The target was PTS ascorbate transporter subunit IIB from the Terrabacteria group: MNKLNILFVCGAGLGSSFAAQMSTEDVLNKLGVEAKLDHVDISSAVSMKPDIIITAENFRSQFEKFSLDSSTDIIYLRNIVSKPEIEEKITPVLTAKGVM

The starting binder was a nanobody, numbered sequentially along its chain: QVQLQESGGGLVQPGSSLRLSCAASGFTFSESFMHWVRQAPGKGPEWVSIINWDGGKPNYATSVKGRFSISRDNPSKTLYLQMNSLRPEDSAVYYCARLRFYYDEDRYGDDYDYRGQGTQVTVSS

Co-folded model of the target and the binder:
Amino acid sequence: MNKLNILFVCGAGLGSSFAAQMSTEDVLNKLGVEAKLDHVDISSAVSMKPDIIITAENFRSQFEKFSLDSSTDIIYLRNIVSKPEIEEKITPVLTAKGVM
Amino acid sequence: QVQLQESGGGLVQPGSSLRLSCAASGFTFSESFMHWVRQAPGKGPEWVSIINWDGGKPNYATSVKGRFSISRDNPSKTLYLQMNSLRPEDSAVYYCARLRFYYDEDRYGDDYDYRGQGTQVTVSS
Repeated sequence: MNKLNILFVCGAGLGSSFAAQMSTEDVLNKLGVEAKLDHVDISSAVSMKPDIIITAENFRSQFEKFSLDSSTDIIYLRNIVSKPEIEEKITPVLTAKGVM
Repeated sequence: QVQLQESGGGLVQPGSSLRLSCAASGFTFSESFMHWVRQAPGKGPEWVSIINWDGGKPNYATSVKGRFSISRDNPSKTLYLQMNSLRPEDSAVYYCARLRFYYDEDRYGDDYDYRGQGTQVTVSS
């Protein structure tokens, strides 16, 4: 199956990653887009070469140290549960990947 | 300002149940995700459970899933943790915590921005 693979790296604990994942699921359902969602640590997110990495703004400097695969897009969130922010930032990525 | 006050802890036998409560004030409770986090002596904090702002989509650490149930009552600004089938390894100080939403400018961040002083749960054999 060619579902989009989206990995979350948000905050120091599982709670923030679950929260971001829950809010993103709601946005994807609204947009009618199917995806596989999971949460991992930063090095796993890079090495697994997902379609999209969703993370928090405070991780920007850490991710910038990696050479991401050219097919991987990364989204940085200021408010990890804001559906308006998630929708605004994910929509152009989903459009470019041809799934909406 | 923001205050979170946990209660309901105690000393109980294995297999017992306890219900923890957390009274919240100083913020719009109904607009926050809430956590329970616990910390045993000499260990780092362990995330226990999360609940979204309307009480839906609860999630649990594997170690407590099926035994613990998180809930909230927004009119009374109260968060709950129902703990069933308690085990000695559940002994810890339990903290109610507000999920940190904003991750600006902080190189590393915790997943909560406020927590209470905690309530002790001790399960002794």

All structures and binding outcomes described here were computed predictions, and none was measured in a laboratory.

When p.Tyr102Phe was modeled on the starting design, the first template, the complex was destabilized. Tyr102, in the binder's CDR3, had rested against target Asn79 and hydrogen-bonded to it. Phenylalanine kept the ring but lacked the hydroxyl, and the variant could not be placed reliably on the target. A wholly nonpolar side chain seemed a poor neighbor for the asparagine amide.

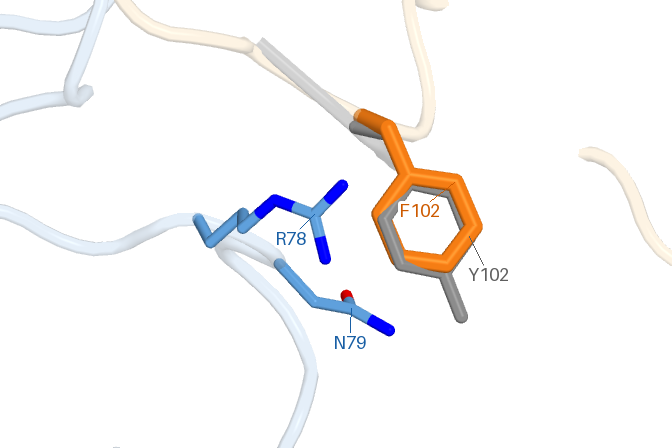
The p.Tyr102Phe edit, with the old side chain in gray, the new one in orange and target Arg78 and Asn79 in blue. Dashes in these pictures mark polar contacts in a single prediction; the discussion ignores those that don't recur across predictions.

The p.Asp111Asn variant's predicted affinity sank below the template's. Asp111 of CDR3 had touched target Gly13 and Ser16 and hydrogen-bonded to the backbone of Gly15. With asparagine, no dependable binding mode emerged. Because the two side chains are nearly the same size, charge probably mattered: a carboxylate suits a glycine-rich stretch that offers backbone NH groups.

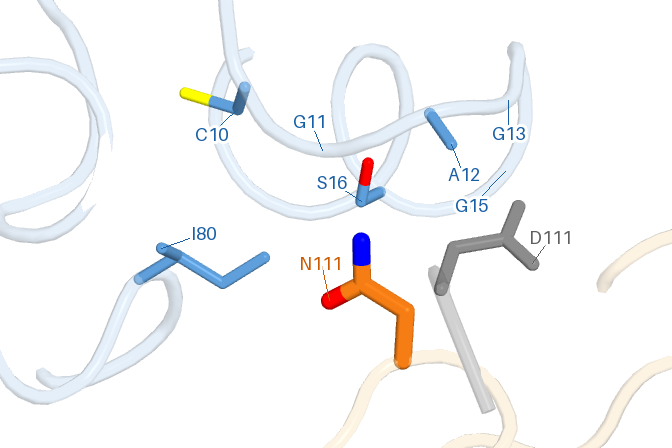
The p.Asp111Asn variant overlaid on the template's pose, near target Gly13, Gly15 and Ser16.

With p.Tyr108Asp in place, the binder was expected to bind worse. The CDR3 tyrosine had lain against target Gln62, whereas the aspartate variant's position on the target was uncertain. A short, charged side chain presumably could not replace the broad surface of the ring.

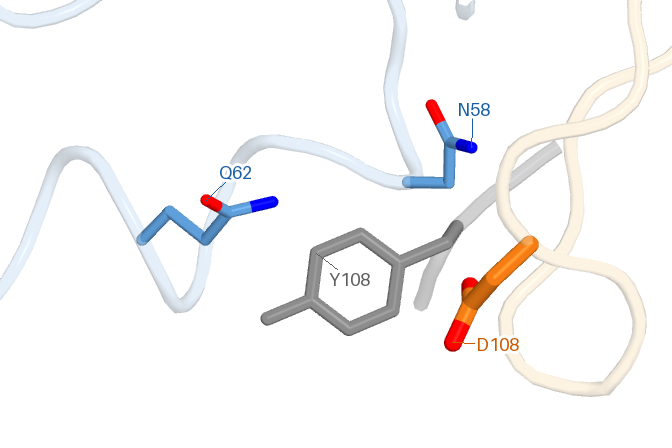
The p.Tyr108Asp variant overlaid on the template's pose, near target Asn58 and Gln62.

For p.Phe101Ala, predicted binding improved, and this variant became the template. CDR3 position 101 kept its main-chain hydrogen bond to the backbone of target Ile80, while both it and binder Trp53 lost contact with target Val81. Lost contacts did not explain a gain, but the backbone bond may have been the useful part, and easier to make without a bulky ring beside it.

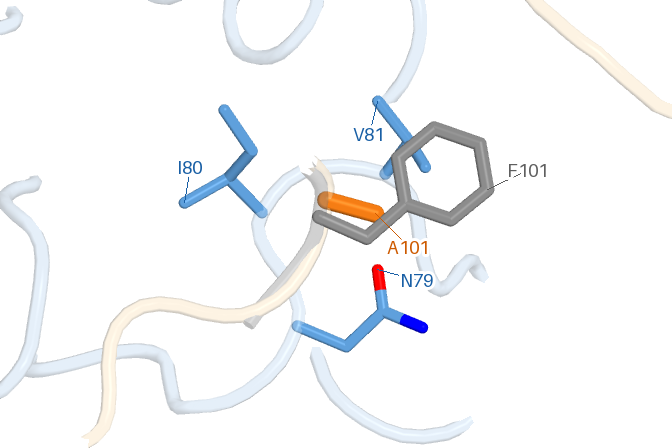
The p.Phe101Ala edit beside target Asn79, Ile80 and Val81.

Incorporating p.Leu99Tyr was predicted to reduce affinity sharply. Leu99, near the base of CDR3, had fitted against target Ser16 and Ala19, and the tyrosine variant found no convincing placement. The space over these small helical residues was probably too tight for a long, rigid ring.

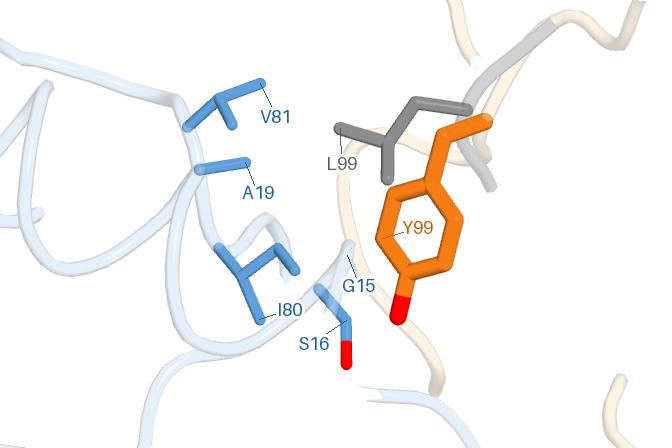
The p.Leu99Tyr variant overlaid on the template's pose, among target Gly15, Ser16, Ala19, Ile80 and Val81.

Against the template, p.Arg100Tyr lost on predicted binding. Arg100 of CDR3 had only grazed target Ile80, yet replacing it left the modeled complex ill defined. So slight a contact did not account for the loss, and the arginine may instead have supported the loop's shape.

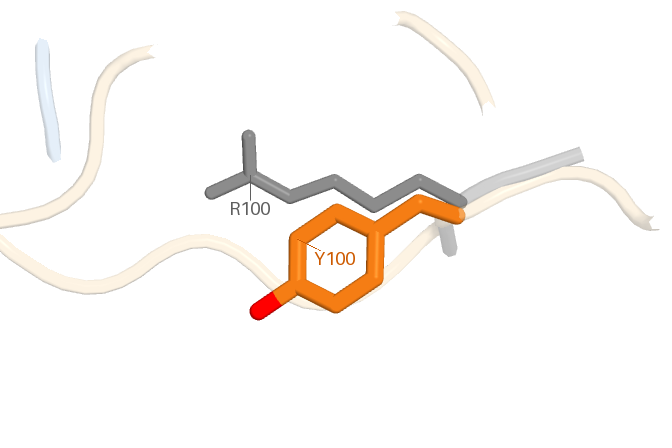
The p.Arg100Tyr edit, with no target residue near enough to draw.

When p.Ala101Pro was modeled, the complex was less stable. The backbone hydrogen bond to target Ile80 survived, and binder Trp53 regained its contact with target Val81, so the contacts offered no clear cause. Proline restricts backbone angles and might have strained this part of CDR3.

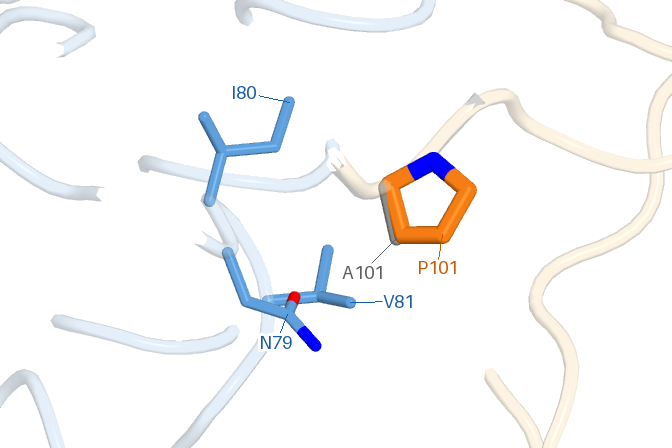
The p.Ala101Pro edit beside target Asn79, Ile80 and Val81.

The p.Glu105Asp variant's computed affinity stayed about level with the template's, and the edit was not kept. Either acid at this CDR3 position merely brushed target Asn58. Binder Tyr108 newly leaned on that asparagine and hydrogen-bonded to its backbone, without evident benefit.

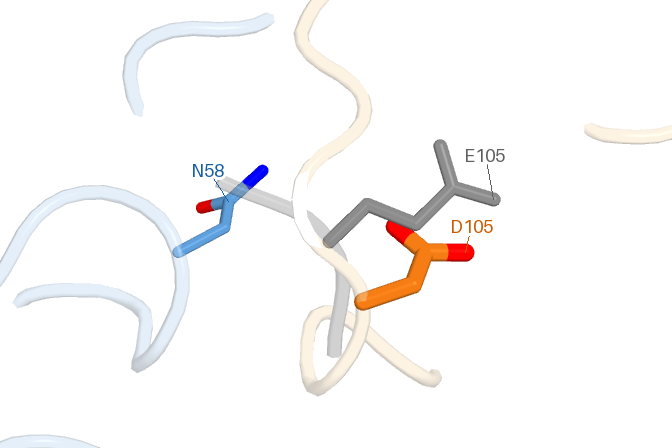
The p.Glu105Asp edit beside target Asn58.

With p.Arg107Ile in place, the binder was predicted to bind about the same, so the template stood. The backbone of Arg107, in CDR3, had hydrogen-bonded to target Asn58, whereas isoleucine made only a glancing contact there. Neither that bond nor the positive charge appeared essential.

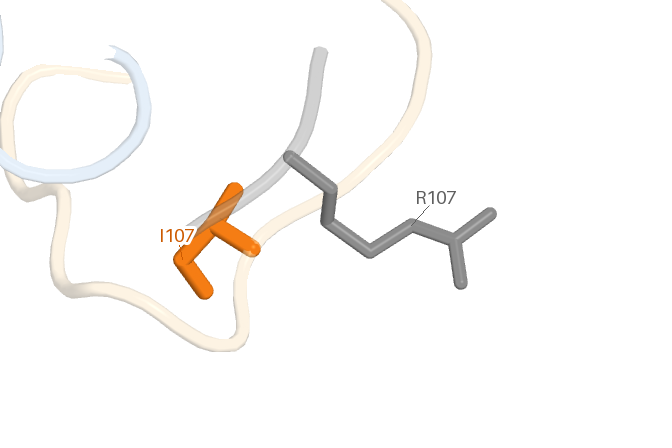
The p.Arg107Ile edit, with the template overlaid on the variant's pose and no target residue near enough to draw.

In the case of p.Phe33Tyr, modeled binding suffered. Both rings at this CDR1 position covered target Ala19, Met22 and Val81. Elsewhere, however, binder Asp111 lost its contact with target Gly13 and its hydrogen bonds to the backbone of Gly15 and Ser16. Accommodating a hydroxyl at a hydrophobic patch may have shifted the binder enough to loosen the aspartate.

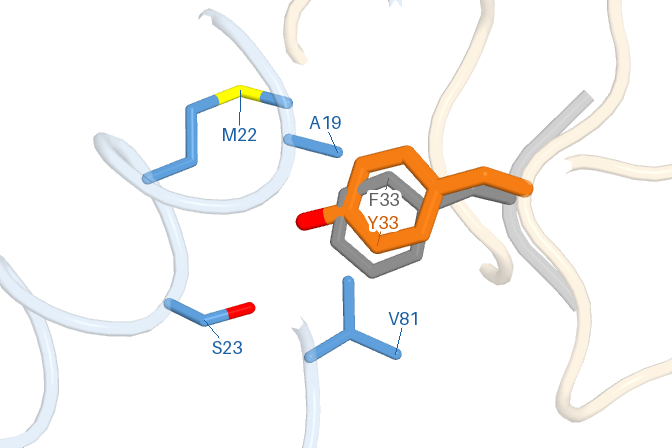
The p.Phe33Tyr edit among target Ala19, Met22, Ser23 and Val81.

Incorporating p.Ala101Gly greatly reduced predicted affinity. Alanine had paired its backbone with that of target Ile80, but the glycine variant could not be positioned with confidence. Removing the methyl group probably made CDR3 too flexible. Taken with phenylalanine and proline, this step suggested that the position needed a small side chain on an ordinary backbone.

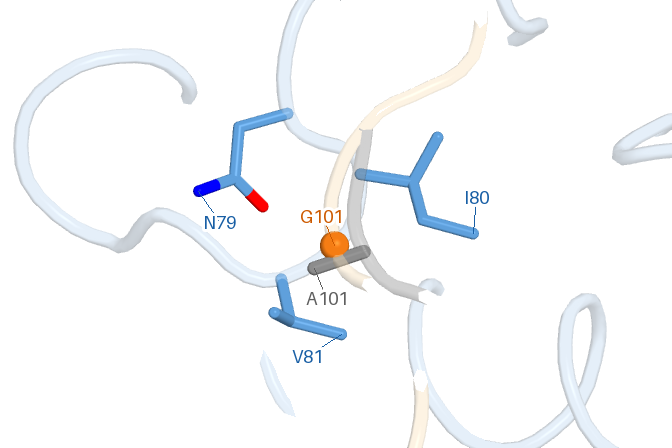
The p.Ala101Gly edit beside target Asn79, Ile80 and Val81.

Against the template, p.Tyr102Lys roughly tied on predicted binding and was not carried forward. Lysine still lay along target Asn79, though without tyrosine's hydrogen bond, so that bond was apparently dispensable. Since phenylalanine had fared worse, the useful feature may have been a long side chain with a polar tip.

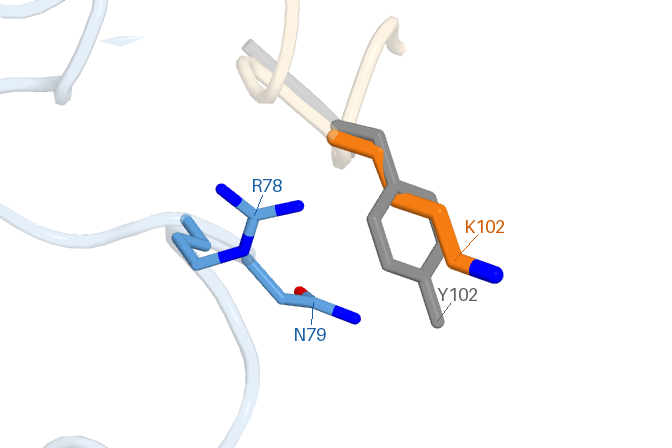
The p.Tyr102Lys edit beside target Arg78 and Asn79.

When p.Tyr102Gly was modeled, the complex was strongly destabilized. No side chain remained to cover target Asn79, and the binder had no trustworthy placement. Lost packing and a looser CDR3 backbone could both have contributed.

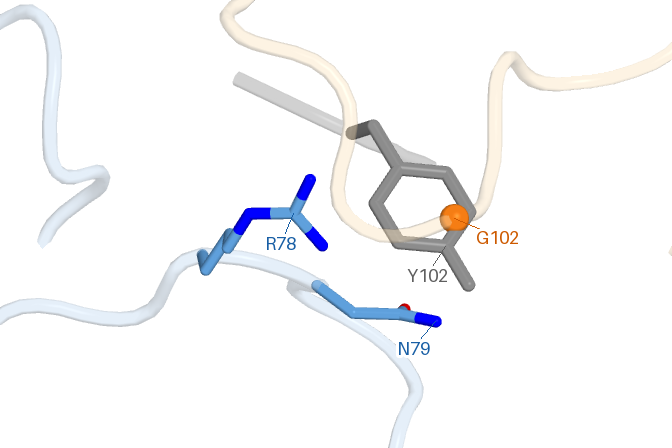
The p.Tyr102Gly variant overlaid on the template's pose, near target Arg78 and Asn79.

The p.Ile50Tyr variant's predicted affinity fell far below the template's. Ile50 of CDR2 had sat directly on target Gly15, and with tyrosine the arrangement of the complex became unreliable. Glycine lets a partner come very close to a helix, which likely left no room for the larger ring.

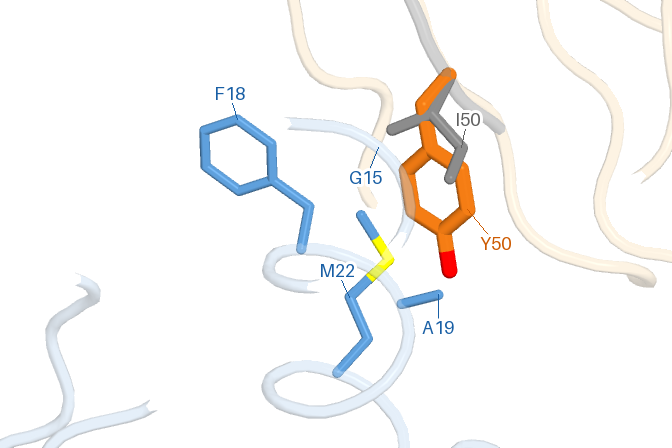
The p.Ile50Tyr variant overlaid on the template's pose, near target Gly15, Phe18, Ala19 and Met22.

With p.Arg107Asp in place, the binder was expected to bind better, and it became the template, retaining Ala101. Aspartate preserved the backbone hydrogen bond to target Asn58. Binder Asp104 and Tyr108 both gained hydrogen bonds to that asparagine's backbone, and Tyr108 also settled against it. As isoleucine had been neutral, removing arginine seemed insufficient, and aspartate may have favored a better-fitting turn in CDR3. The Tyr108 contacts were unlikely to be the whole reason, having also appeared with p.Glu105Asp.

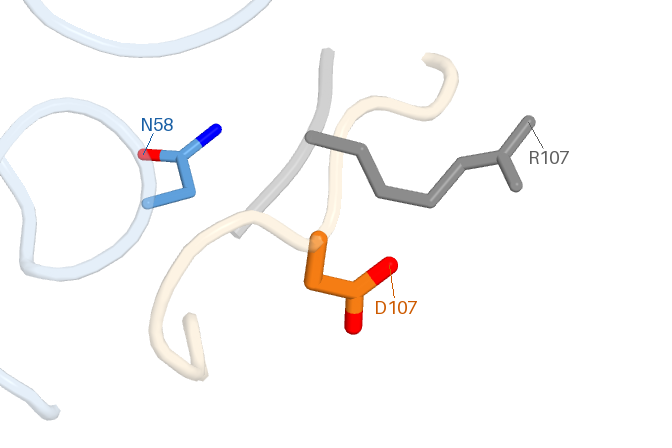
The p.Arg107Asp edit beside target Asn58.

For p.Leu99Asp, predicted binding suffered badly. Leucine's packing against target Ser16 and Ala19 gave way to a hydrogen bond with Ser16. Binder Ile50 moved from target Gly15 to Phe18, and binder Tyr108 let go of target Asn58. New contacts from binder Tyr103 to target Ser16 and from binder Asp111 to target Gly11 did not compensate. Burying a charge probably cost more than the added hydrogen bonds returned.

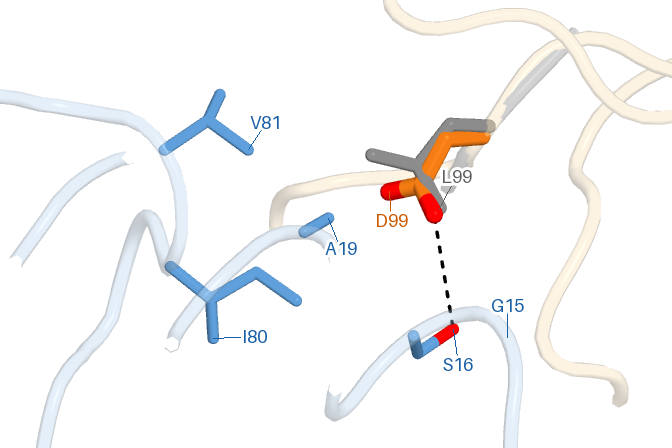
The p.Leu99Asp edit among target Gly15, Ser16, Ala19, Ile80 and Val81.

Incorporating p.Tyr103Gln left computed affinity about the same, and the template was unchanged. The CDR3 tyrosine had packed against target Ala56, Asn58 and Ile80. Glutamine kept the Ile80 contact and the backbone pairing with target Arg78, extended that pairing to Glu57 and Asn58, and hydrogen-bonded to Ser16 and the Gly11 backbone. Binder Asp111 also gained hydrogen bonds, while binder Asp104, Asp106 and Tyr108 lost bonds to target Asn58 or Ser61. The polar gains appeared to offset those losses and the missing ring.

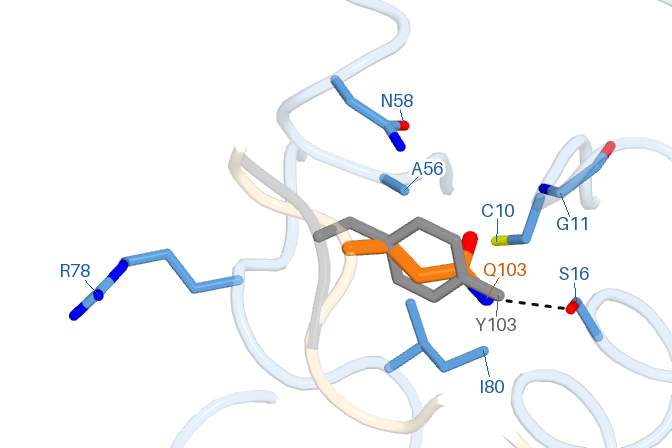
The p.Tyr103Gln edit among target Gly11, Ser16, Ala56, Asn58, Arg78 and Ile80.

Against the template, p.Pro58Ala won on predicted binding and was carried forward with Ala101 and Asp107. Binder Pro58, in CDR2, had made no consistent target contact, and alanine only just reached target Met22. Binder Trp53 returned to target Val81, while binder Tyr108 stopped packing against target Asn58. These shifts explained little, but removing proline's constraint may have let CDR2 sit more comfortably.

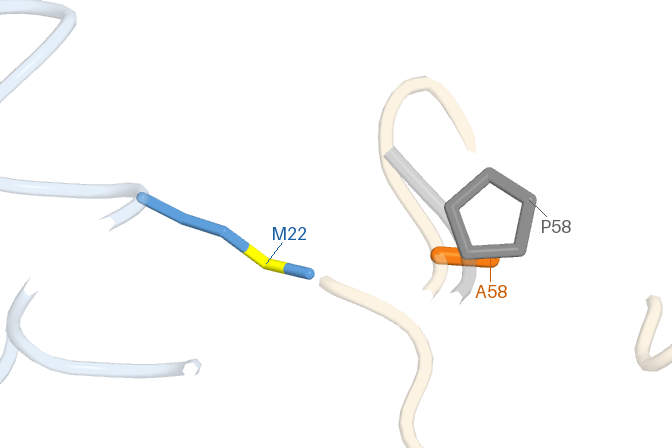
The p.Pro58Ala edit beside target Met22.

When p.Arg100Phe was modeled on that template, the complex was severely destabilized. Arginine's faint contact with target Ile80 disappeared, and phenylalanine found no lasting partner on the target. Binder Trp53 also lost target Val81, and binder Leu99 lost target Ser16. Both aromatic replacements thus pointed to an indirect role for Arg100, perhaps in positioning its neighbors.

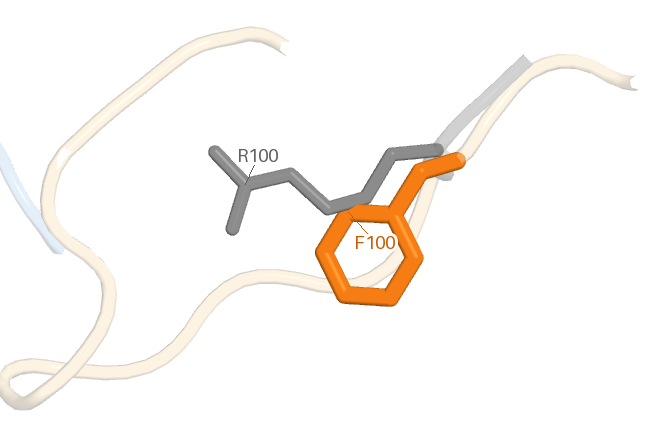
The p.Arg100Phe edit, with no target residue near enough to draw.

The best design of the series carried p.Pro58Ala/p.Phe101Ala/p.Arg107Asp. Its predicted binding was far better than the starting design's, although its interface was modeled with only moderate confidence.

Its sequence was: QVQLQESGGGLVQPGSSLRLSCAASGFTFSESFMHWVRQAPGKGPEWVSIINWDGGKANYATSVKGRFSISRDNPSKTLYLQMNSLRPEDSAVYYCARLRAYYDEDDYGDDYDYRGQGTQVTVSS

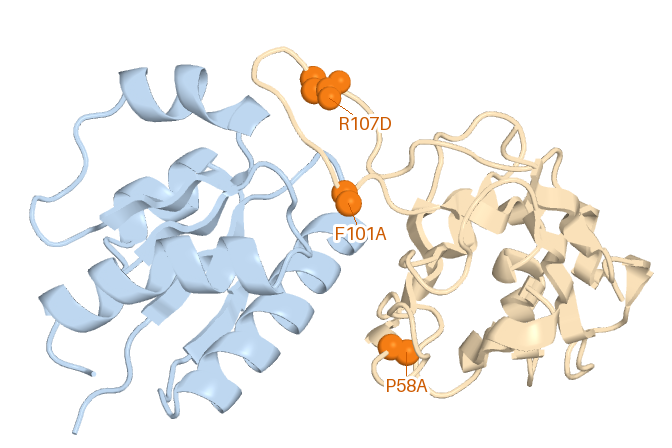
The whole final complex, with the target in pale blue, the binder in pale orange and the side chains that differ from the start as orange spheres.

Overall, the predictions favored a close hydrophobic fit along the target helix from Leu14 to Met22. Binder Phe33, Ile50 and Leu99 each outperformed tyrosine there, and an acid at position 99 was strongly disfavored. At the start of that helix, binder Asp111 bonded to the target backbone and was preferred to its neutral amide. Binder His35, Trp47 and Asn59 also lined the helix, and Lys57 formed salt bridges with target Glu25 and Asp26, but none of these was varied.

Along target Arg78 to Ile80, the models favored backbone pairing with CDR3, accompanied by a salt bridge from binder Asp104 to target Arg78. That binder segment did best with alanine at 101, a long, polar-tipped residue at 102, and either tyrosine or glutamine at 103. Around the edge of the interface, the preferred binder residues were Ala58, Arg100, Asp107 and Tyr108, possibly for their effects on loop shape. The predictions argued against glycine at 101 or 102, proline at 58 or 101, aromatic rings at 100, and extra bulk over the target's small helical residues.